Scientist: A phenylalanine sits on a helix of the target, with several binder side chains gathered around it. The target is ClpS, the ATP-dependent Clp protease adapter protein from Bradyrhizobium, and the design is a 64-residue minibinder.

The target sequence is MSHGIAKGADVETESGEAPPYLELVLLNDPYTPAEFVTFVLEQVFRMSRERATAIMFSTHSRRRGSCGIFPRSEALAFRDKIQSLAASRRHPLRCALLPASDAPAQHRPSPN

The starting binder is SWGRSPLRHLARAAEDAGLPEAARAFARRAPGDRRALSEEQIEAMERDPRRFLEETYEEIRREQ

Folding the sequences together gives this model.
């Protein structure tokens, strides 16, 4: 009974391991105030207000709004920060992390 | 609640983007405007937020 993937082979271990990048998306809900959503985006991601506003509208209209694609460890930290801030203010705002294999060339926060 | 008065939120965004005439126009109209942005408008804003604010201002101006 095997739990792991067949990782001992010489096949695509670099980009095929746990996804190194994740897309962080906000999830729509009917109770979180719009001003809290934009505040969170500006505070946590240091976004411009106009971009935070665009994401807020997208979250409302499409049930989710992308905050961007980040290295895995950063995406996890951002998610925890957002959900902690929302809980502390008693807002149900949540976010999800999606594999980012589909958003490569245009928006890669590559270190060099 | 998020769909209420999108112009109020656009006014805040325009002010921050350095578009004071647009910000004033949006703020002045916001109390009476309850229409949600269309999917096409949201896509336009995501693609180029500043241009979207400018074009929206021109549309409002032309309506008067």
């Amino acid at each position: 009974m095997s739990h792991g993937i067949a990782k001992g082979a010489d096949v695509e271990t670099e980009s095929g391991e746990a996804p190194p990048y994740l897309e962080l998306v906000l999830l729509n809900d009917p109770y979180t105030p719009a001003e809290f959503v934009t505040f969170v985006l500006e505070q946590v991601f240091r976004m411009s207000r106009e971009r935070a506003t665009a994401i807020m509208f997208s979250t409302h209209s499409r049930r989710r709004g992308s905050c961007g694609i980040f290295p895995r460890s950063e995406a996890l930290a951002f998610r925890d920060k957002i959900q902690s801030l929302a809980a502390s203010r008693r807002h149900p705002l949540r976010c999800a992390l999606l594999p980012a294999s589909d958003a490569p060339a245009q928006h890669r926060p590559s270190p060099n | 609640s998020w769909g209420r008065s999108p112009l109020r939120h656009l006014a805040r965004a325009a002010e921050d983007a350095g578009l004071p005439e647009a910000a004033r126009a949006f703020a002045r109209r916001a109390p009476g405007d309850r229409r949600a942005l269309s999917e096409e408008q949201i896509e336009a804003m995501e693609r180029d937020p500043r241009r979207f604010l400018e074009e929206t201002y021109e549309e409002i101006r032309r309506e008067q």

What does the site look like?

Colleague: Every structure and binding effect here is computed, and none is measured. That phenylalanine is the target's Phe57, on a helix running from Arg49 to Arg62. The binder meets it mainly with its first and third helices, and also reaches the target's Glu35.

Scientist: The first round is R4F. The binder's Arg4 lies in a loop, with no lasting target contact. What happens?

Colleague: Predicted binding is about the same, so Arg4 stays. Phe4 lies against the target's Ala34, Met56, Phe57 and His60, but the binder's Trp2 loses its hold on the target's Thr32 and Val37. The gains and losses may cancel.

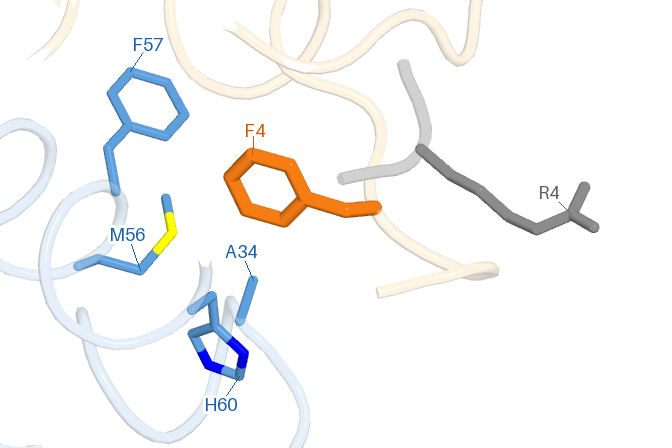
R4F beside the target's Ala34, Met56, Phe57 and His60, with the old side chain gray, the new one orange and target residues blue. Only one of the repeated predictions is pictured each time, with dashes for its possible hydrogen bonds; the text follows the consensus of the predictions, so the two can differ.

Scientist: What about I42M? Ile42, in the binder's third helix, rests on the target's Phe57 and Ser58.

Colleague: It is predicted to bind worse. The complex is too uncertain to read new contacts from, though branched isoleucine may fill this spot better than flexible methionine.

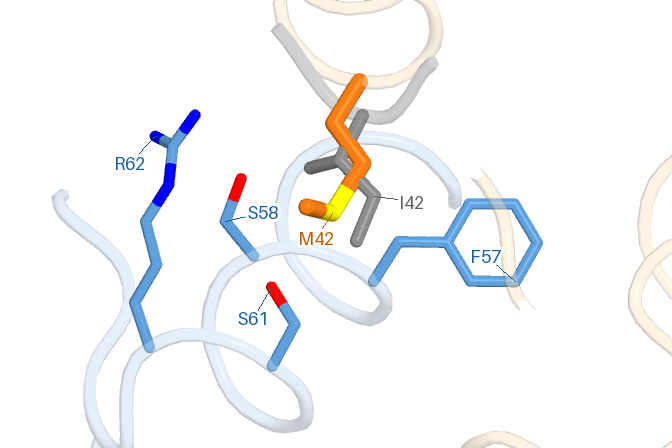
I42M with the target's Phe57, Ser58, Ser61 and Arg62.

Scientist: A13M changes an alanine in the binder's first helix that touches the target's Glu50.

Colleague: The modelled interaction gets weaker, and no reliable arrangement emerges. Perhaps the helices sit too close there for a long side chain.

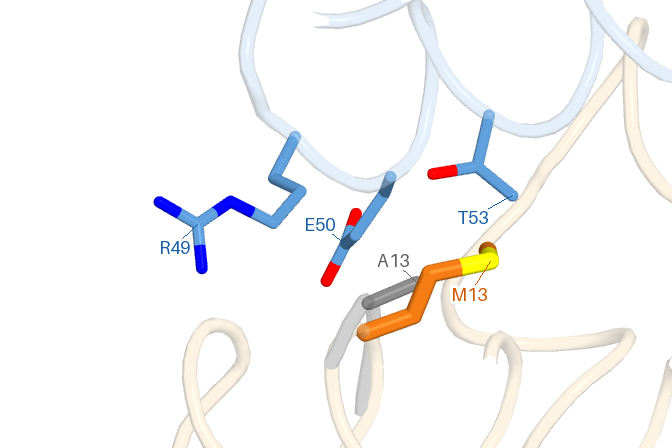
A13M with the target's Arg49, Glu50 and Thr53.

Scientist: Next is L10F+E39F+E43M. The binder's Leu10 touches the target's Phe57, Glu39 hydrogen-bonds to the target's Ser61 and forms a salt bridge with its Arg62, and Glu43 just grazes that arginine.

Colleague: Together they are predicted to diminish binding greatly, leaving the binder's placement uncertain. Crowding near Phe57 or losing negative charge near Arg62 could contribute, but no single substitution can be blamed.

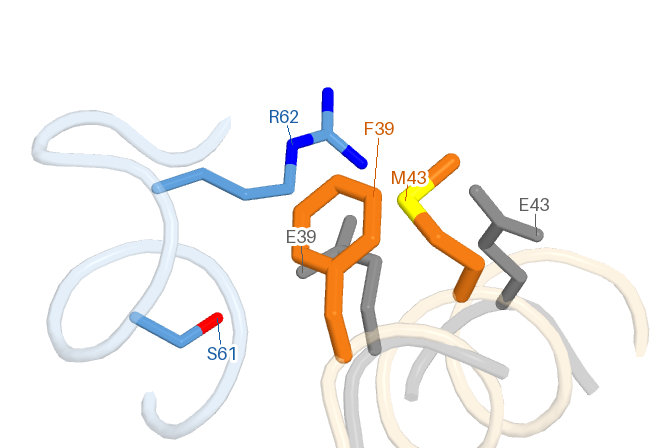
E39F+E43M with the target's Ser61 and Arg62.

Scientist: And L10M alone, at that same first-helix contact with Phe57?

Colleague: This is predicted to bind better and becomes the best design so far. Met10 still touches the target's Phe57, while the binder's Ile42 loses contact with it. Methionine's flexible, sulfur-bearing chain may fit the ring more comfortably, though the contacts alone don't explain the gain.

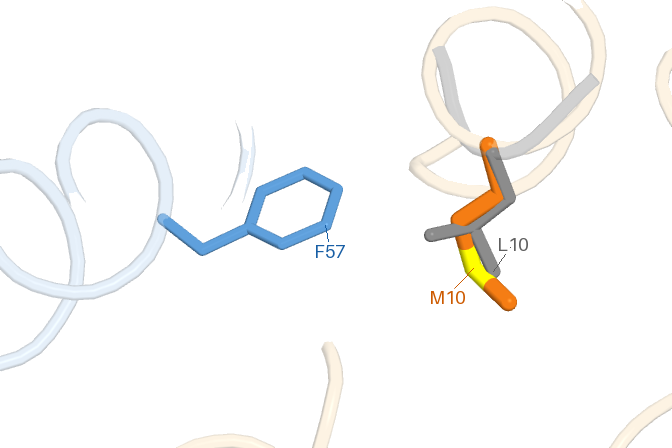
L10M with the target's Phe57.

Scientist: With Met10 in place, the binder's Ala13 touches the target's Arg49 and Glu50. How does A13N fare?

Colleague: Much worse in predicted binding, with no dependable model of the complex. Asparagine is polar where methionine is greasy, but both are larger than alanine, which suggests a shortage of room.

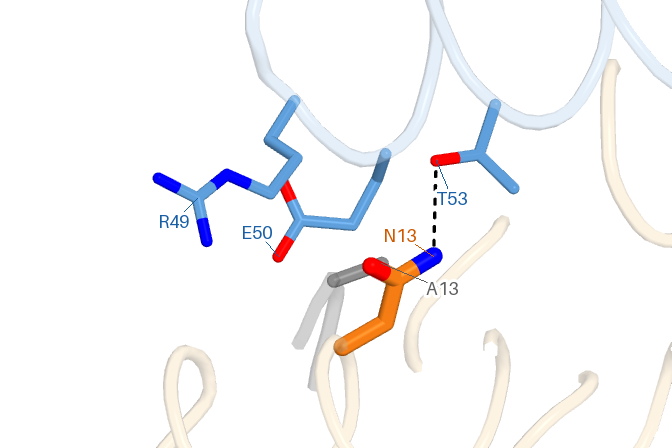
A13N with the target's Arg49, Glu50 and Thr53.

Scientist: Now E46P, in the third helix. The binder's Glu46 hydrogen-bonds to the target's Ser58, forms a salt bridge with Arg62, and uses its backbone to bond with Arg51.

Colleague: The modelled interaction gets far weaker, and the new contacts can't be trusted. Proline cannot make those side-chain bonds, and its ring may also distort the helix.

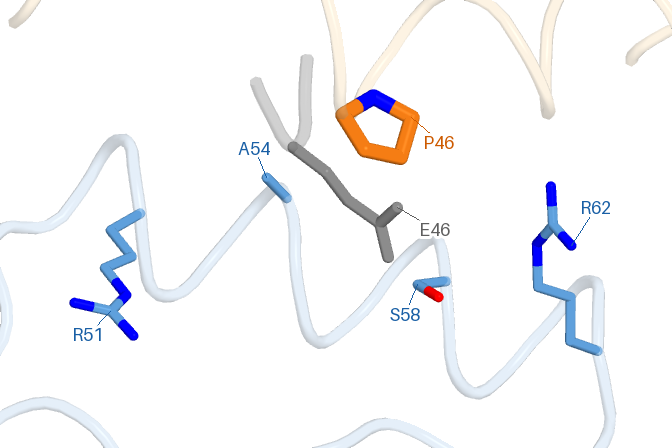
E46P with the target's Arg51, Ala54, Ser58 and Arg62.

Scientist: What does E39N do? In the best design so far, the binder's Glu39 only brushes the target's Arg62.

Colleague: It is predicted to boost binding and is carried forward. Asn39 also just brushes Arg62. Elsewhere, the binder's Ile42 regains the target's Phe57 and Trp2 stops packing against the target's Thr32. A small shift in seating may be responsible, since position 39 shows no new interaction.

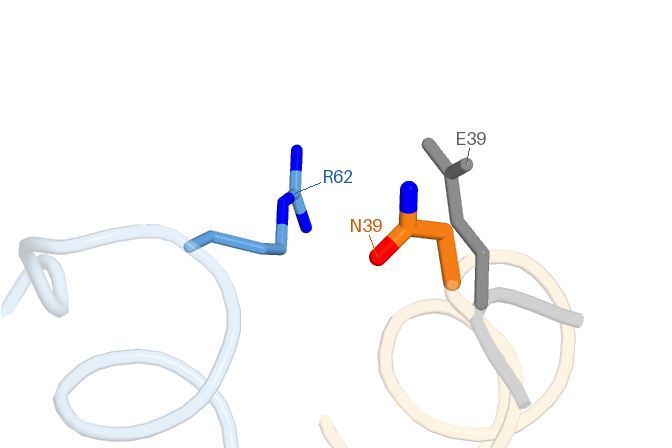
E39N with the target's Arg62.

Scientist: Then comes R4F+D16S+L37F. The binder's Arg4 still has no stable partner. Asp16, in the first helix, forms a salt bridge with the target's Arg49 but lies near its like-charged Glu42. Leu37, in a loop, touches the target's Phe57.

Colleague: The modelled interaction gets stronger, and all three are kept. Phe4 covers the target's Ala34, Met56, Phe57 and His60, Ser16 stays against Arg49, and Phe37 meets Phe57. The binder's His9 gains the target's Glu35, while Trp2 leaves Met56. Aromatic packing and relief of charge repulsion are both plausible. R4F alone made little difference earlier, but this round can't apportion the credit.

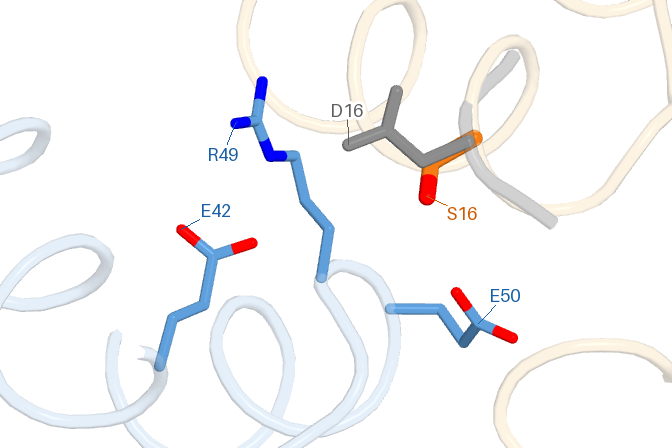
D16S with the target's Glu42, Arg49 and Glu50.

Scientist: In this design the binder's Glu46 rests on the target's Ala54. What about E46F?

Colleague: That is predicted to diminish binding. Phe46 reaches the target's Ile55, and its backbone hydrogen-bonds to Arg51. Even so, with the target's Arg51 and Arg62 nearby, an acidic side chain may suit the surroundings better than a ring.

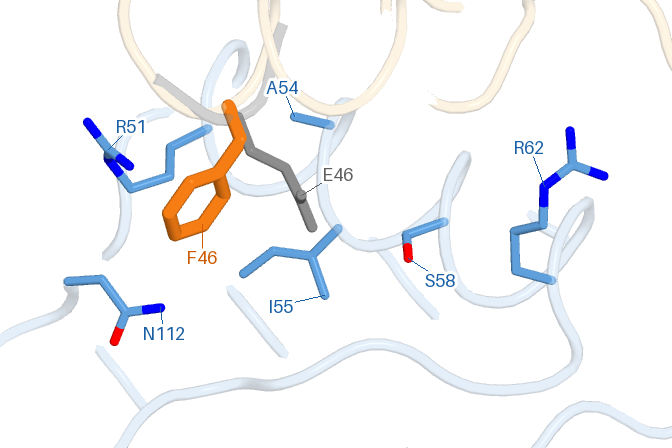
E46F with the target's Arg51, Ala54, Ile55, Ser58 and Arg62.

Scientist: A13V puts valine where the binder's alanine meets the target's Arg49 and Glu50. What is the result?

Colleague: It is predicted to bind far worse, and the binder finds no convincing position. Every larger replacement tried here fares badly, consistent with a tight gap. Valine is also less comfortable in a helix.

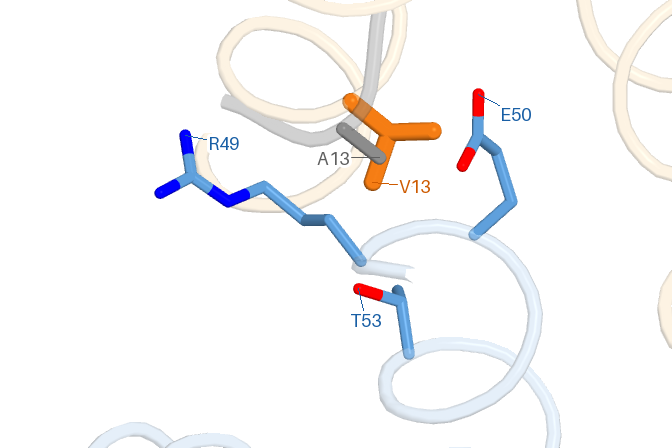
A13V with the target's Arg49, Glu50 and Thr53.

Scientist: And L53A? Leu53, in the binder's fourth helix, makes only glancing contact with the target's Glu50.

Colleague: Predicted binding drops sharply. Ala53 has no persistent target contact, and the binder's Pro49 loses the target's Arg51. The leucine may support the binder's own fold, holding the contact residues in place.

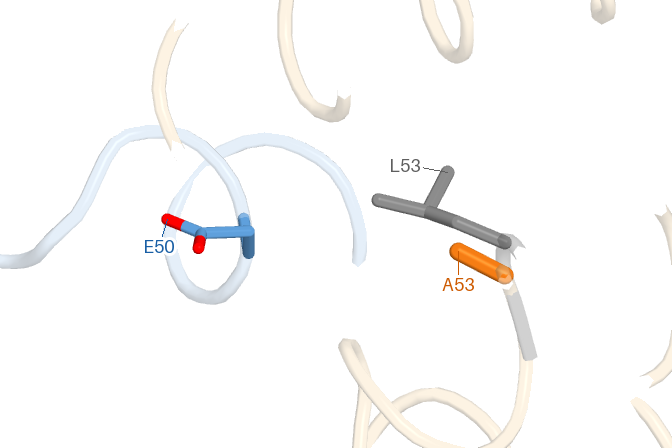
L53A with the target's Glu50.

Scientist: Ala17, in the binder's first helix, also lightly touches the target's Glu50. What does A17S bring?

Colleague: A much weaker modelled interaction. Ser17 lies against Glu50 and hydrogen-bonds to it through both backbone and side chain, yet the binder's Pro49 again loses the target's Arg51. The new bonds may not repay the cost of taking polar groups out of water, or they may shift the binder.

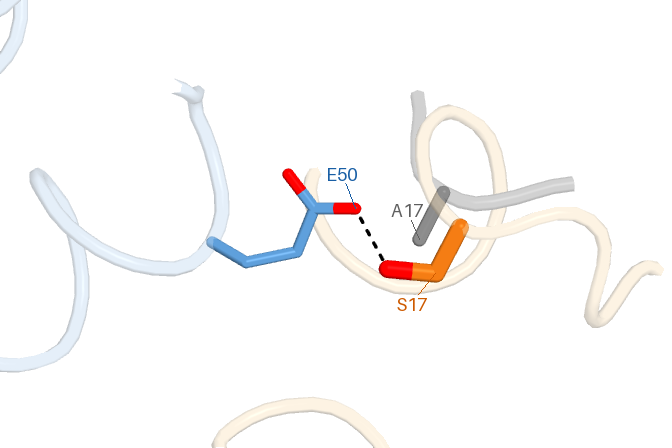
A17S with the target's Glu50.

Scientist: Next, M45F. Met45, in the binder's third helix, lies across the target's Thr53, Ala54 and Phe57.

Colleague: It is predicted to bind better, giving a new best design so far. Phe45 covers the same patch, perhaps more snugly with its broad, rigid ring. The binder's first helix adjusts too: Ala13 gains the target's Thr53, Ser16 hydrogen-bonds to Glu50 and Ala17 settles against it, while His9 leaves Phe57.

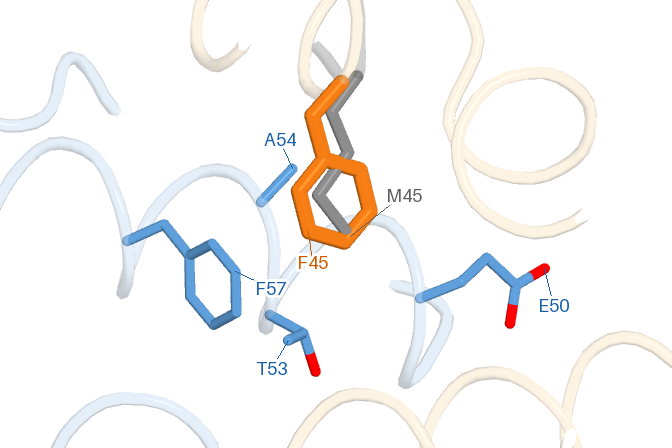
M45F with the target's Glu50, Thr53, Ala54 and Phe57.

Scientist: The binder's His9 now touches the target's Glu35 and Met56. How does H9N compare?

Colleague: The modelled interaction is essentially unchanged, and His9 stays. Asn9 keeps Met56 but not Glu35. The binder's Phe4 picks up the target's Ala34, while Ser16 loses its bond to Glu50 and Ile42 loses Phe57. The histidine ring seems dispensable.

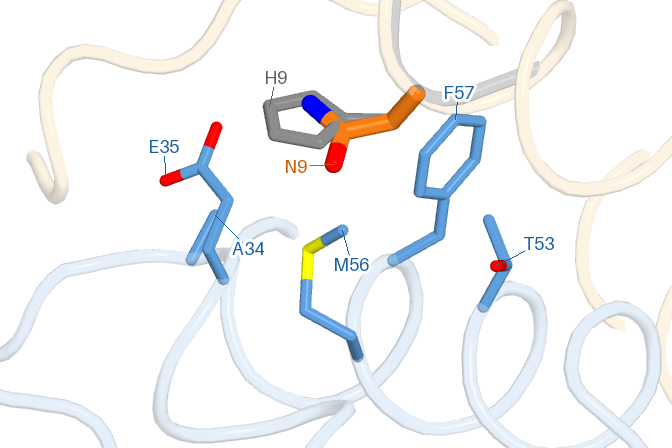
H9N with the target's Ala34, Glu35, Thr53, Met56 and Phe57.

Scientist: What about E46H, replacing the binder glutamate that rests on the target's Ala54?

Colleague: It is predicted to bind worse. His46 hydrogen-bonds to the backbone of the target's Ser66, but the binder's Ser16 loses its bond to Glu50. Like proline and phenylalanine, histidine removes the negative charge, which may be their shared cost.

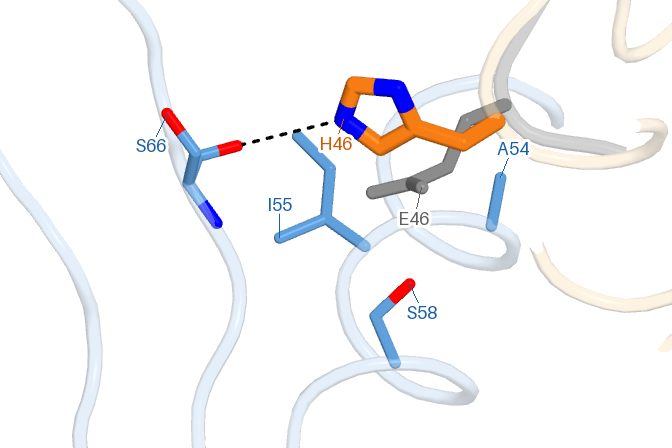
E46H with the target's Ala54, Ile55, Ser58 and Ser66.

Scientist: And F4S? The binder's Phe4 lies on the target's Met56, Phe57 and His60.

Colleague: Predicted binding hardly changes, so Phe4 is retained. Ser4 makes no lasting contact, but the binder's Trp2 moves onto the target's Met56 and Phe57, and His9 returns to Phe57. As in the first round, Trp2 and Phe4 appear able to stand in for each other.

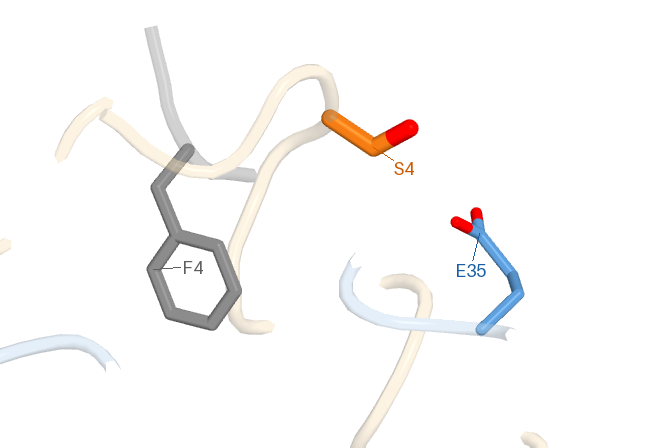
F4S with the target's Glu35, the old binder laid onto the new pose.

Scientist: Which design is best overall?

Colleague: The one carrying R4F+L10M+D16S+L37F+E39N+M45F. It is predicted to bind far better than the start, and its interface is modelled with confidence.

Its sequence is SWGFSPLRHMARAAESAGLPEAARAFARRAPGDRRAFSNEQIEAFERDPRRFLEETYEEIRREQ

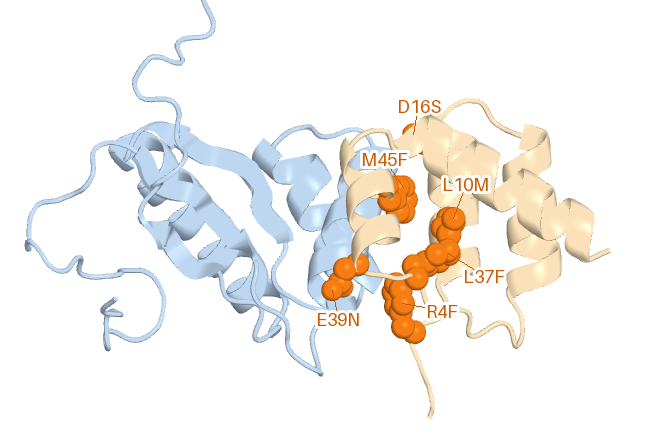
The whole final complex, with the target pale blue, the binder pale orange and side chains that differ from the start as orange spheres.

Scientist: So what does this target want from a binder?

Colleague: The predictions favor a nonpolar cradle around the target's Phe57, built from the binder's Pro6, Met10, Phe37, Ile42 and Phe45, with Phe45 also covering the target's Thr53 and Ala54. Shape appears to matter, since methionine is preferred to leucine at position 10 but loses to isoleucine at 42 and phenylalanine at 45.

Facing the target's Glu50, they favor alanine at binder positions 13 and 17, with Ser16 alongside, though serine's own contribution is not isolated. Around the edges they favor Asn39 and Glu46. The binder's Arg8 pairs with the target's Glu35 and Pro49 rests on Glu50 and Arg51, but neither is varied. Positions 4 and 9 tolerate the changes tried.

The predictions argue against enlarging Ala13, adding a hydroxyl at 17, replacing Glu46 with proline or an aromatic ring, and trimming Leu53, however little of the target that leucine touches.